# An antibody Fv against a bacterial alpha-2-macroglobulin

The site posed a problem of mixed chemistry: leucines and a valine lay exposed among acidic and basic side chains, so a binder had to cover a greasy patch while leaving the nearby charges solvated or paired. The target was alpha-2-macroglobulin from Bacillaceae, possibly a single domain of it.

Target sequence: MEKIDNNTPNGAYLINTRSGSEYLIDISEGMKNLVRKNSKFKLRKDNEPIQIKEIVTLEIGKPAIFHIEPLGLGSQTTRITSEVIDITALEGNIL

Starting Fv: VH: EVQLQESGPGLVKPSQSLSLTCTVTGYSSNNYVRINWLRQLPGNKLEWMGYISYKGKTLYNPSLKRRISITRDTSKNQFFLQLNSVTTEDTATYYCARDSEKSSIILEYWGQGTSVTVSS VL: DIQMTQTTSSLSASLGDRVTISCRASQDVGFLLNWYQQKPDGTVKLLIYYADVLASGVPSRFSGSGSGTDYSLTISNLDQDDIATYFCQQSFKYPWTFGGGTKLEIK

This is the structural model for those sequences.
């Protein structure tokens, strides 16, 4: 699939980026989470679910941009990835 | 703490329907979760049977799709498994399990399991 | 359906040992591989999710590793409490499928 937006069905989605990071996006009613896996470079709360406040951009050929719950000082944190190269829907659920 | 408990008859005759109840109790930080039914057949064969979401949407294992129905009573926080036209091959321990508040693809909470024998 | 294979059906080890239980998927499941512990009384507990993340309350002597099609559960400082059957499970594609289990005994 090419992108994730407000019309994307509930479910789990695996995202691969050019730097080699993998992201699991879990979309459910009332809540969205991300989990980041990367063996080369560590970020805060790697391997732990982080609540997504907003998916600003998530499509193949662009960096993904998430507004997430605060990881430090401030009201929110923005996470920006390297270029998204693949988006895979993990389940045919909810259709 | 979330707790799940299966209940129902331990013995069912072939060609009849198997009916089980999962009762969910305890505190949860949110209720946007799914109740899954699973069974363990002889030989340690764990099989995912299906789920029902908090909005009542269902997904079933294709191997059981024609015989399975999962329903709920939200007023009692109870979830029901019905498996029709059972045979001795449906003899198993049956589990209900709930996903995590933070992930729909892990089974974080499990009931204790209930044994069901299908026999004449 | 994705077949999950645990080639070792039973394993015997001594207290304090380190053991490794293997799991292979018939196709790439990413990191969407979970491990469960089933005690002799039939109760089931999530141990590891997303290949290598410990579930809440699980001792750090449990660890998971692997990617793609090959995964492992490692138990260090084996304790009497670890007598159980261990199952891998993939969450990549419905229907979710489980390995055949590896029964751990302490000699």
């Amino acid at each position: 699939m090419e992108k994730i937006d407000n019309n994307t069905p509930n479910g789990a989605y695996l995202i691969n980026t050019r730097s080699g990071s993998e992201y699991l996006i879990d979309i459910s009613e009332g809540m969205k989470n991300l989990v980041r896996k990367n063996s080369k470079f560590k970020l805060r709360k790697d391997n732990e679910p982080i609540q997504i406040k907003e998916i600003v951009t998530l499509e193949i050929g662009k960096p993904a941009i998430f507004h997430i719950e605060p990881l430090g000082l401030g009201s929110q944190t923005t996470r920006i990835t390297s270029e998204v190269i693949d988006i895979t829907a993990l389940e045919g659920n909810i259709l | 703490e979330v707790q799940l408990q299966e209940s129902g008859p331990g013995l069912v005759k072939p060609s009849q329907s198997l009916s089980l109840t999962c009762t969910v109790t305890g505190y949860s930080s949110n209720n946007y979760v799914r109740i899954n039914w699973l069974r363990q057949l002889p030989g340690n064969k764990l099989e995912w049977m299906g789920y029902i979401s908090y909005k009542g949407k269902t997904l079933y294992n294709p191997s059981l799709k024609r015989r399975i129905s999962i329903t709920r009573d939200t007023s009692k926080n109870q979830f029901f498994l019905q498996l029709n036209s059972v045979t001795t091959e449906d003899t198993a321990t049956y589990y209900c399990a709930r996903d995590s508040e933070k992930s729909s693809i892990i089974l974080e909470y499990w009931g204790q399991g209930t044994s069901v024998t299908v026999s004449s | 359906d994705i077949q999950m294979t645990q080639t070792t059906s039973s394993l015997s080890a001594s207290l304090g040992d380190r053991v490794t239980i293997s799991c292979r998927a018939s196709q790439d499941v990413g990191f969407l591989l979970n491990w469960y512990q089933q005690k002799p009384d039939g109760t089931v507990k999530l141990l590891i999710y997303y290949a290598d993340v410990l579930a809440s309350g699980v001792p750090s002597r449990f660890s998971g590793s692997g990617s793609g099609t090959d995964y492992s559960l490692t138990i260090s400082n084996l304790d009497q409490d670890d007598i159980a059957t261990y199952f891998c499970q993939q969450s990549f594609k419905y229907p979710w499928t489980f390995g055949g289990g590896t029964k751990l005994e302490i000699k």

Nothing was measured, and every structure and outcome here came from structure prediction. Binder residues carry H: or L: for the heavy or light chain, while target residues have no prefix. Numbering runs sequentially along each chain. Each round was compared with the baseline, the best design up to that point.

## The light chain over the leucine patch

Round 1 put histidine in place of L:Phe31, which lay against Leu14, Glu22, Leu24 and Lys37. Once this swap was made, the predicted interaction was undermined, and the baseline stood. No reliable pose emerged, but a smaller, more polar ring was probably a poor cover for the leucines.

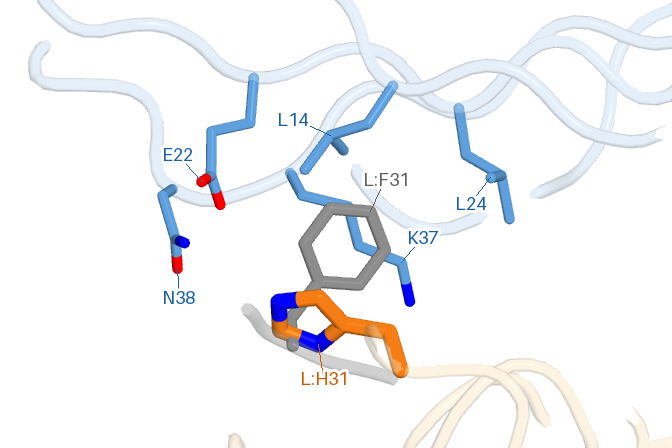
Histidine (orange) in place of L:Phe31 (gray), with the target's Leu14, Glu22, Leu24 and Lys37 in blue. The close-ups each come from a single predicted structure, whose polar contacts are dashed; a bond that most other predictions lack is treated as absent in the text.

Round 2 put tyrosine in place of L:Phe92, which packed against Leu14 and Leu90. With the binder carrying it, predicted affinity rose, and L:Tyr92 joined the baseline. The ring met the same leucines. Its hydroxyl may have suited the polar rim of the patch, though the contacts did not explain the gain.

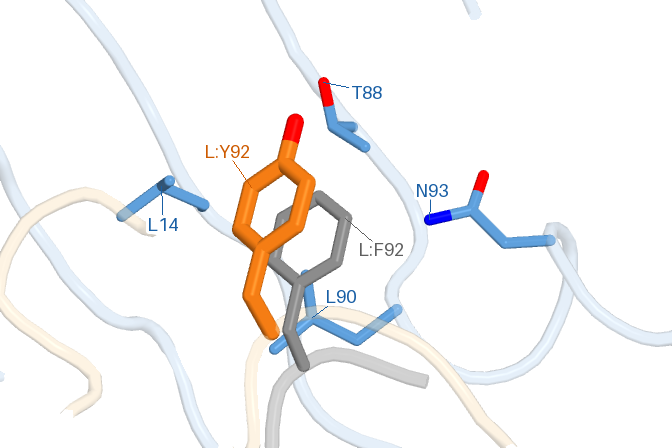
Tyrosine in place of L:Phe92, beside Leu14, Thr88, Leu90 and Asn93.

## The heavy-chain loops and the edges of the site

Round 3 combined alanine in place of H:Tyr54, arginine in place of H:Leu59 and alanine in place of H:Ser103. The tyrosine had hydrogen-bonded to Asn10 and Glu29, the leucine had rested on Ile94, and the serine had grazed Asp26. If these swaps were made, the model suggested, binding would be compromised, so none was kept. The binder could not be placed with confidence, and the cost could not be pinned on one swap.

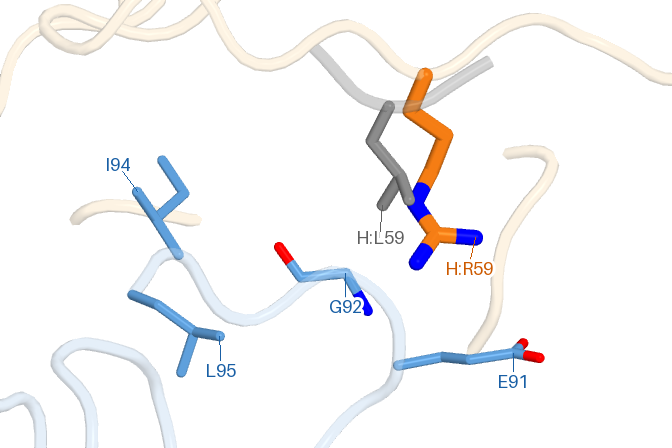
Arginine in place of H:Leu59, near Glu91, Gly92, Ile94 and Leu95.

Round 4 again put alanine in place of H:Tyr54, now with tyrosine in place of H:Arg34 and leucine in place of H:Ile105. The arginine had formed a salt bridge with Glu91, and the isoleucine had touched Leu24 and Leu90. With this set, the modelled complex seemed more loosely bound, and the baseline stayed. The pose was uncertain; removing a positive charge from beside an acidic loop was one plausible cause.

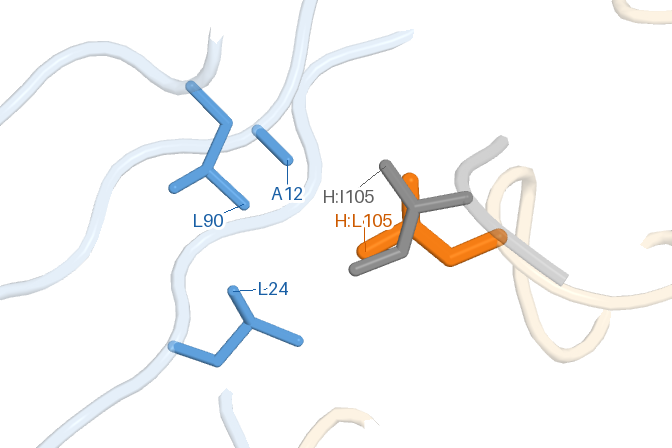
Leucine in place of H:Ile105, near Ala12, Leu24 and Leu90.

Round 5 joined alanine in place of H:Tyr54 to threonine in place of both H:Ser104, a hydrogen-bond partner of Asp26, and L:Val53, which lay on Asn47. Once these were made, the predicted interaction was preserved, and the baseline was unchanged. H:Ala54 had no lasting contact. H:Thr104 kept the bonds to Asp26 and added packing, while L:Thr53 bonded to the Asn47 backbone. These small gains may have offset the missing ring, or that ring may have contributed little.

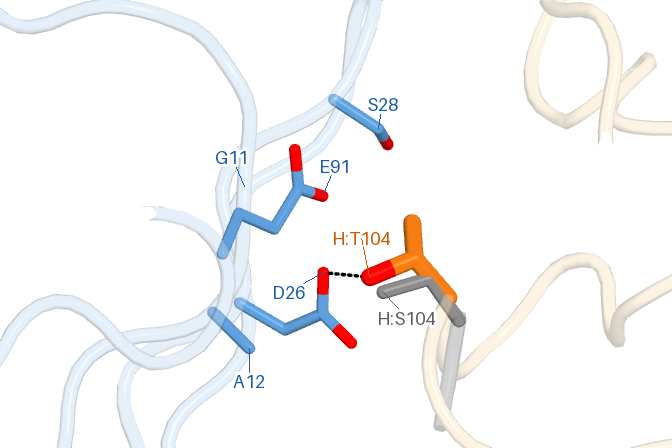
Threonine in place of H:Ser104, near Ala12, Asp26 and Ser28.

Round 6 put histidine in place of L:Gly30, valine in place of L:Tyr92 and glutamine in place of L:Lys93. The glycine had brushed Glu22, the tyrosine had covered Leu14 and Leu90, and the lysine had leaned on Asn93. For a binder carrying all three, predicted affinity fell, and they were dropped. There was no trustworthy pose to inspect. Valine may have been too short to span the leucines, although the other swaps could also have hurt.

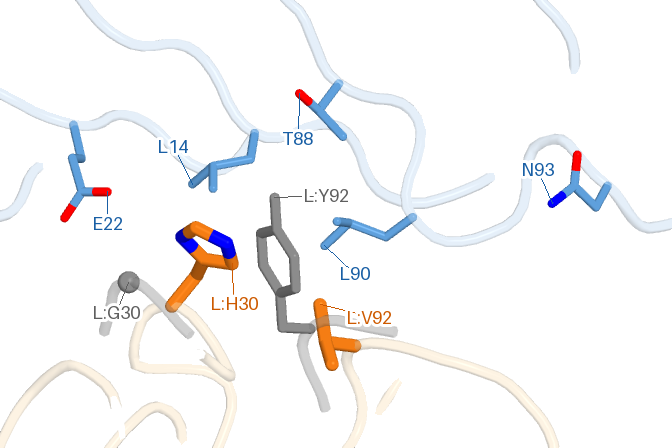
Valine in place of L:Tyr92 and histidine in place of L:Gly30, near Leu14, Glu22 and Leu90.

Round 7 put phenylalanine in place of H:Tyr54, aspartate in place of H:Glu101 and isoleucine in place of L:Val53. The old residues had met Asn10 and Glu29, Met31 (faintly) and Asn47, respectively. If these were made, predicted binding would probably be untouched, so the baseline remained. H:Phe54 lost steady contact, H:Asp101 skimmed Met31 and Asn33, and L:Ile53 stayed on Asn47, while H:Ile105 gained Ala12. The tyrosine's hydrogen bonds again looked dispensable.

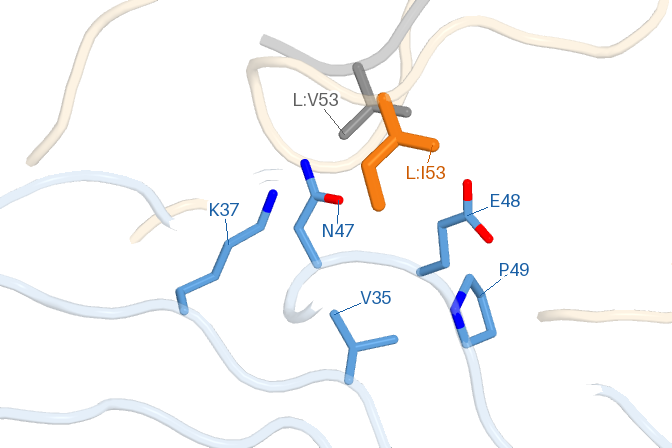
Isoleucine in place of L:Val53, near Lys37, Asn47 and Pro49.

## Between Glu29 and Glu91

Round 8 brought together alanine in place of H:Tyr54, leucine in place of H:Ile105 and arginine in place of L:Tyr94. The heavy-chain tyrosine had bonded to Asn10 and Glu29, the isoleucine had met Leu24 and Leu90, and the light-chain tyrosine had packed against Glu91 and Ile94. With these swaps, the modelled complex seemed far more tightly bound, and all three entered the baseline.

The pose shifted. H:Ala54 packed on Glu29 and bonded to it through its backbone, H:Leu105 covered Ala12 and Leu24, and L:Arg94 only grazed Glu91. H:Arg34 traded its salt bridge with Glu91 for one with Glu29, and H:Tyr32 reached Gly30. The smaller residue at H:54 may have let Glu29 settle closer, but that alanine had brought no gain in earlier combinations, so the credit belonged to the set.

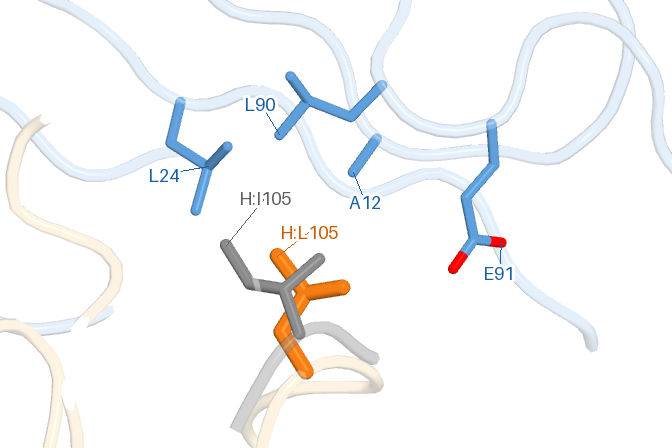
Leucine in place of H:Ile105, among Ala12, Leu24, Leu90 and Glu91.

Round 9 put histidine in place of L:Trp96, which had no steady contact with the target. Once it was made, the predicted interaction weakened, and the tryptophan stayed. The histidine made no lasting contact either, yet the pose moved: H:Arg34 returned to Glu91, and Glu29 lost its bond to H:Ser53 while pairing with H:Lys55. Tryptophan here typically packs between the antibody's chains, so it probably supported the loops from behind.

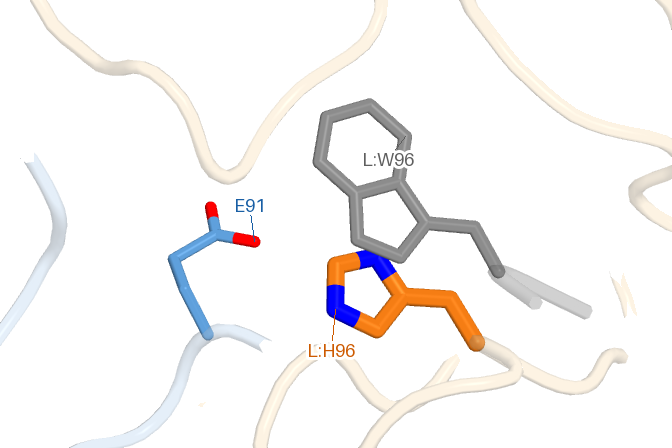
Histidine in place of L:Trp96, with Glu91 nearby.

Round 10 put arginine in place of H:Tyr32, lysine in place of L:Val53 and phenylalanine in place of L:Tyr92. The old residues had packed on Glu29 and Gly30, on Asn47, and on Leu14 and Leu90, respectively. With the binder carrying these, predicted affinity fell steeply, and the baseline held. L:Lys53 found a salt bridge with Glu48, but H:Arg32 scarcely reached Glu29, L:Phe92 kept only Leu90, and H:Arg34 swung back to Glu91. New charge pairs apparently could not make up for the lost packing and bonds around Glu29.

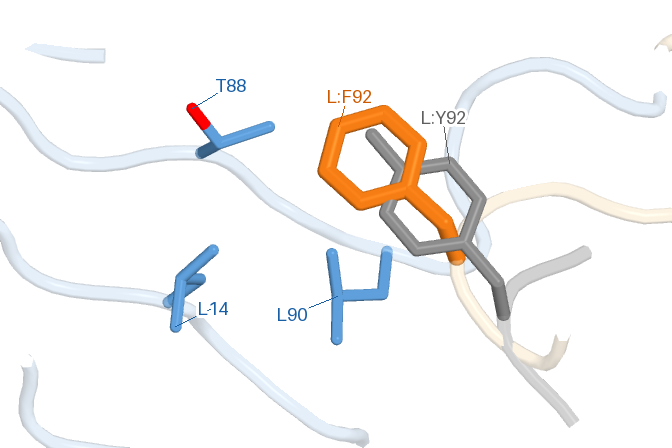
Phenylalanine in place of L:Tyr92, beside Leu14, Thr88 and Leu90.

## CDR-H3 against the strands

Round 11 put asparagine in place of H:Arg34, phenylalanine in place of H:Glu101 and tyrosine in place of H:Ser104. The arginine had held Glu29, the glutamate had brushed Met31 and Asn33, and the serine had bonded to Asp26 and Ser28. If these were made, predicted binding would be severely compromised, so they were set aside. H:Tyr104 spread across Gly11, Asp26, Asn93 and Leu95 but lost the serine's bonds. H:Asn34 barely met Leu95, H:Phe101 only skimmed Met31, and H:Ala54 left Glu29. Broader contact seemed a poor exchange for well-placed bonds to the acids.

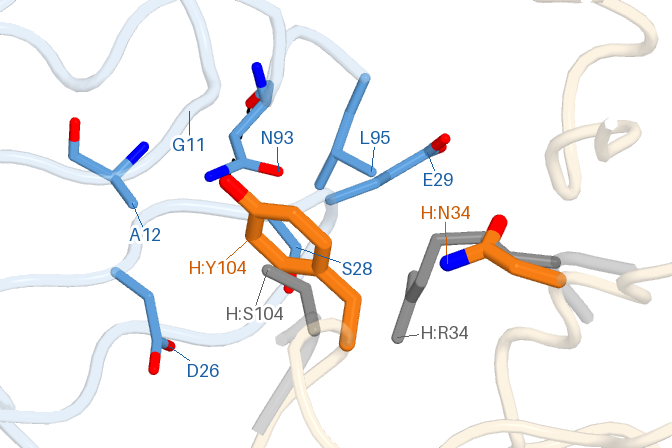
Tyrosine in place of H:Ser104 and asparagine in place of H:Arg34, near Asp26, Glu29, Asn93 and Leu95.

Round 12 put phenylalanine in place of H:Leu105, which sat on Ala12 and Leu24. With this single swap, the modelled complex seemed much more loosely bound, and the leucine was retained. No convincing pose was found. The space that took leucine was probably too tight for a rigid ring.

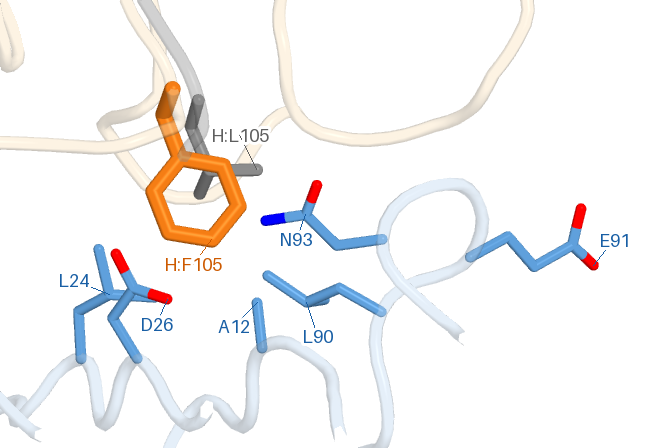
Phenylalanine in place of H:Leu105, among Ala12, Leu24, Asp26 and Leu90.

Round 13 put threonine in place of H:Ser104, serine in place of L:Gly30 and threonine in place of L:Val53. The serine had bonded to Asp26 and Ser28, the glycine had no steady partner, and the valine had rested on Asn47. Once these were made, the predicted interaction was strengthened, and all three joined the baseline.

H:Thr104 kept the Asp26 bonds and packed on Met31, L:Thr53 bonded to Lys37 and the Asn47 backbone, and L:Ser30 lightly touched Leu14 and Glu22. Threonine's pairing of hydroxyl and methyl plausibly suited these half-polar spots. Both threonines had appeared in round 5 without a net gain, however, so the new pose or the serine may have mattered. Glu29 lost some bonds, including its salt bridge with H:Arg34, which therefore seemed inessential.

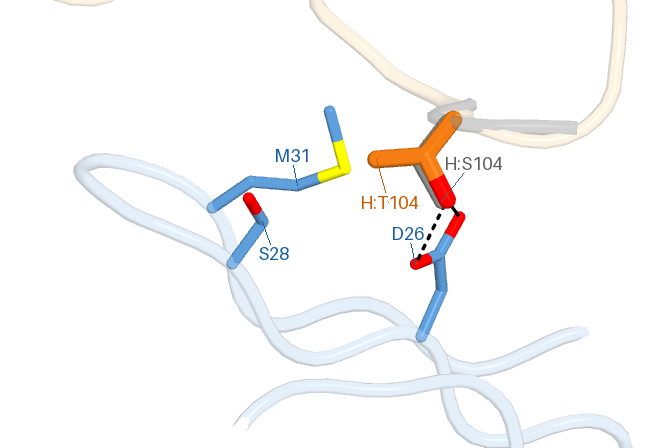
Threonine in place of H:Ser104, beside Asp26, Ser28 and Met31.

## The target's C-terminal loop and the surrounding positions

Round 14 put arginine in place of H:Lys57, which just reached Leu95. With the binder carrying it, predicted affinity held steady, and the lysine stayed. The arginine found no stable partner, as might be expected of a flexible side chain at the rim.

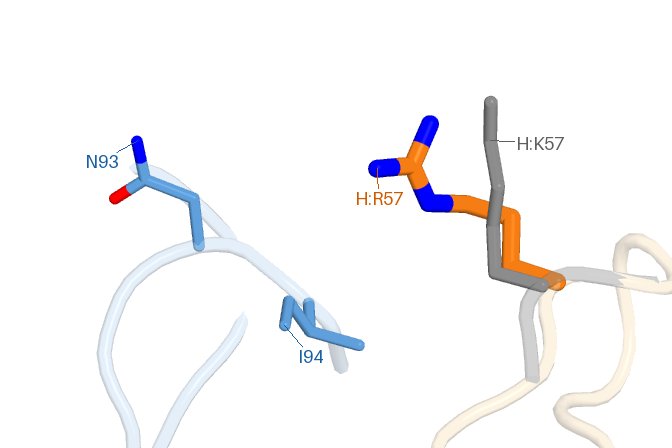
Arginine in place of H:Lys57, near Asn93 and Ile94.

Round 15 put isoleucine in place of H:Leu105 and valine in place of both L:Phe31 and L:Arg94. The leucine had packed on Ala12, Leu24 and Asn93, and the phenylalanine on Leu14, Glu22, Leu24 and Lys37. The arginine had by now hydrogen-bonded along Glu91, Gly92 and Asn93. If these were made, predicted binding would suffer badly, so none was carried forward. In a shifted pose, L:Val31 lost contact, H:Ile105 barely touched the target, and L:Val94 merely rested on Glu91. The branched side chains probably lacked the reach of those they replaced, though their separate costs were unknown.

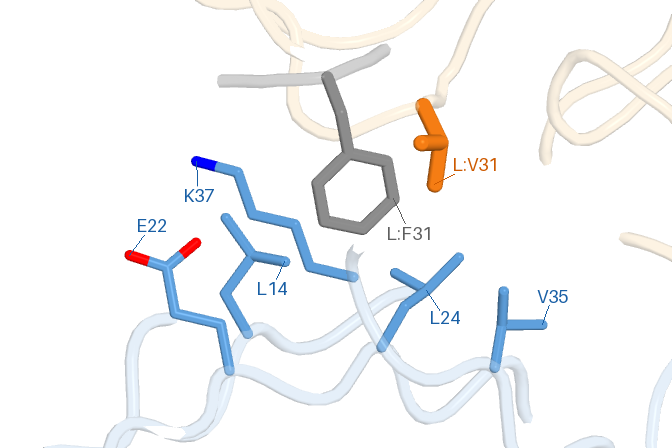
Valine in place of L:Phe31, facing Leu14, Glu22, Leu24 and Lys37.

Round 16 put leucine in place of H:Ile35, which had no lasting target contact. With this swap, the modelled complex seemed just as tightly bound, and the baseline was kept. The leucine also stayed clear of the target, and the domain apparently accommodated either isomer.

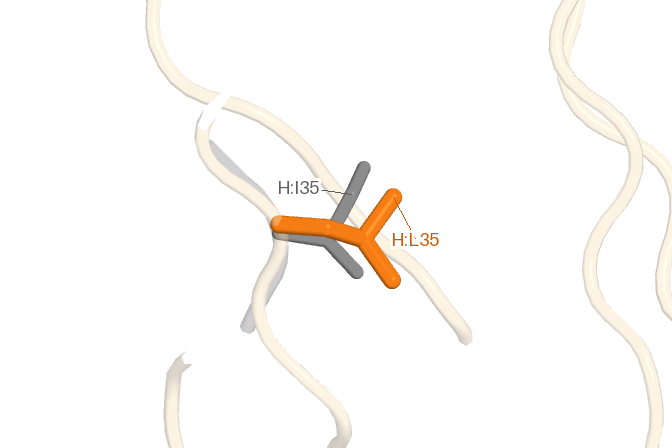
Leucine in place of H:Ile35, with no target residue close enough to be drawn.

Round 17 put serine in place of H:Asn31, arginine in place of H:Lys57 and valine in place of H:Ile106. Only the lysine had touched the target, faintly, at Leu95. Once these were made, the predicted interaction was preserved, and the baseline did not change. H:Arg57 packed on Leu95 and the others stayed out of contact, suggesting that these conservative swaps were peripheral.

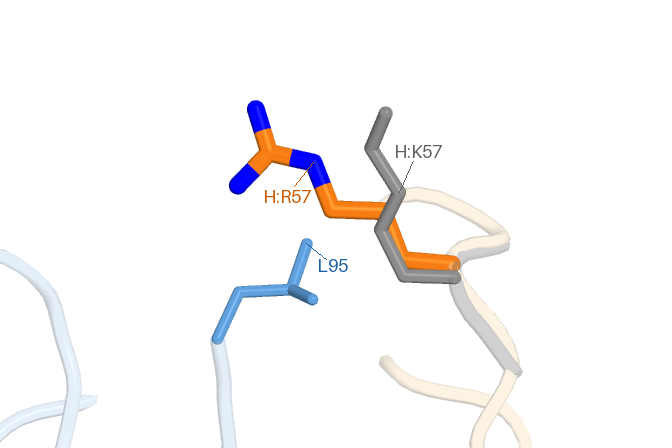
Arginine in place of H:Lys57, beside Leu95.

## The interface as a whole

The best design came from round 13 and carried H:Ala54, H:Thr104, H:Leu105, L:Ser30, L:Thr53, L:Tyr92 and L:Arg94. It was predicted to bind far better than the starting Fv, with moderate confidence in the modelled interface.

Final Fv: VH: EVQLQESGPGLVKPSQSLSLTCTVTGYSSNNYVRINWLRQLPGNKLEWMGYISAKGKTLYNPSLKRRISITRDTSKNQFFLQLNSVTTEDTATYYCARDSEKSTLILEYWGQGTSVTVSS VL: DIQMTQTTSSLSASLGDRVTISCRASQDVSFLLNWYQQKPDGTVKLLIYYADTLASGVPSRFSGSGSGTDYSLTISNLDQDDIATYFCQQSYKRPWTFGGGTKLEIK

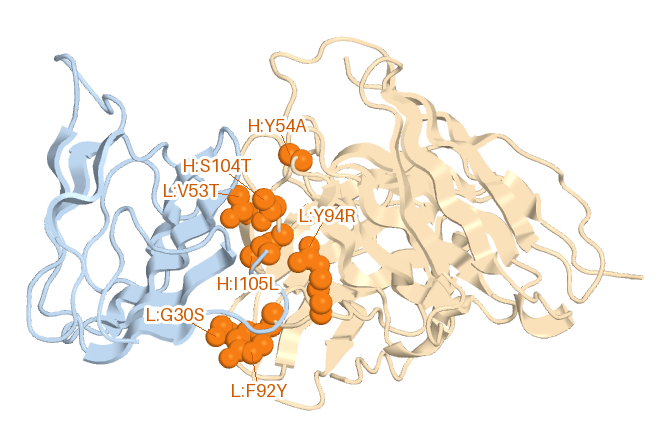
The final complex, with the target pale blue, the binder pale orange and the side chains that differ from the start shown as orange spheres.

The predictions favored broad nonpolar cover for Leu14, Leu24 and Leu90: phenylalanine at L:31, tyrosine at L:92 and leucine at H:105, alongside the untested L:Leu32 and L:Tyr50. Around that patch they favored small hydroxyl side chains, at H:104 for Asp26 and at L:53 for Lys37 and Asn47, with L:Asp52 pairing with Lys37. The Glu29 loop was held by H:Tyr32, H:Arg34, H:Ala54 and H:Lys55, and the loop from Glu91 to Asn93 by L:Arg94, although these preferences rested on combined swaps.

The clearest things to avoid, each tested alone, were histidine at L:31, phenylalanine at H:105 and histidine in place of the supporting L:Trp96. Sets that shrank the light-chain rings, removed H:Arg34 or H:Tyr32, or enlarged H:104 to tyrosine were also predicted to bind less well. Conservative swaps at H:31, H:35, H:57 and H:106 made little predicted difference.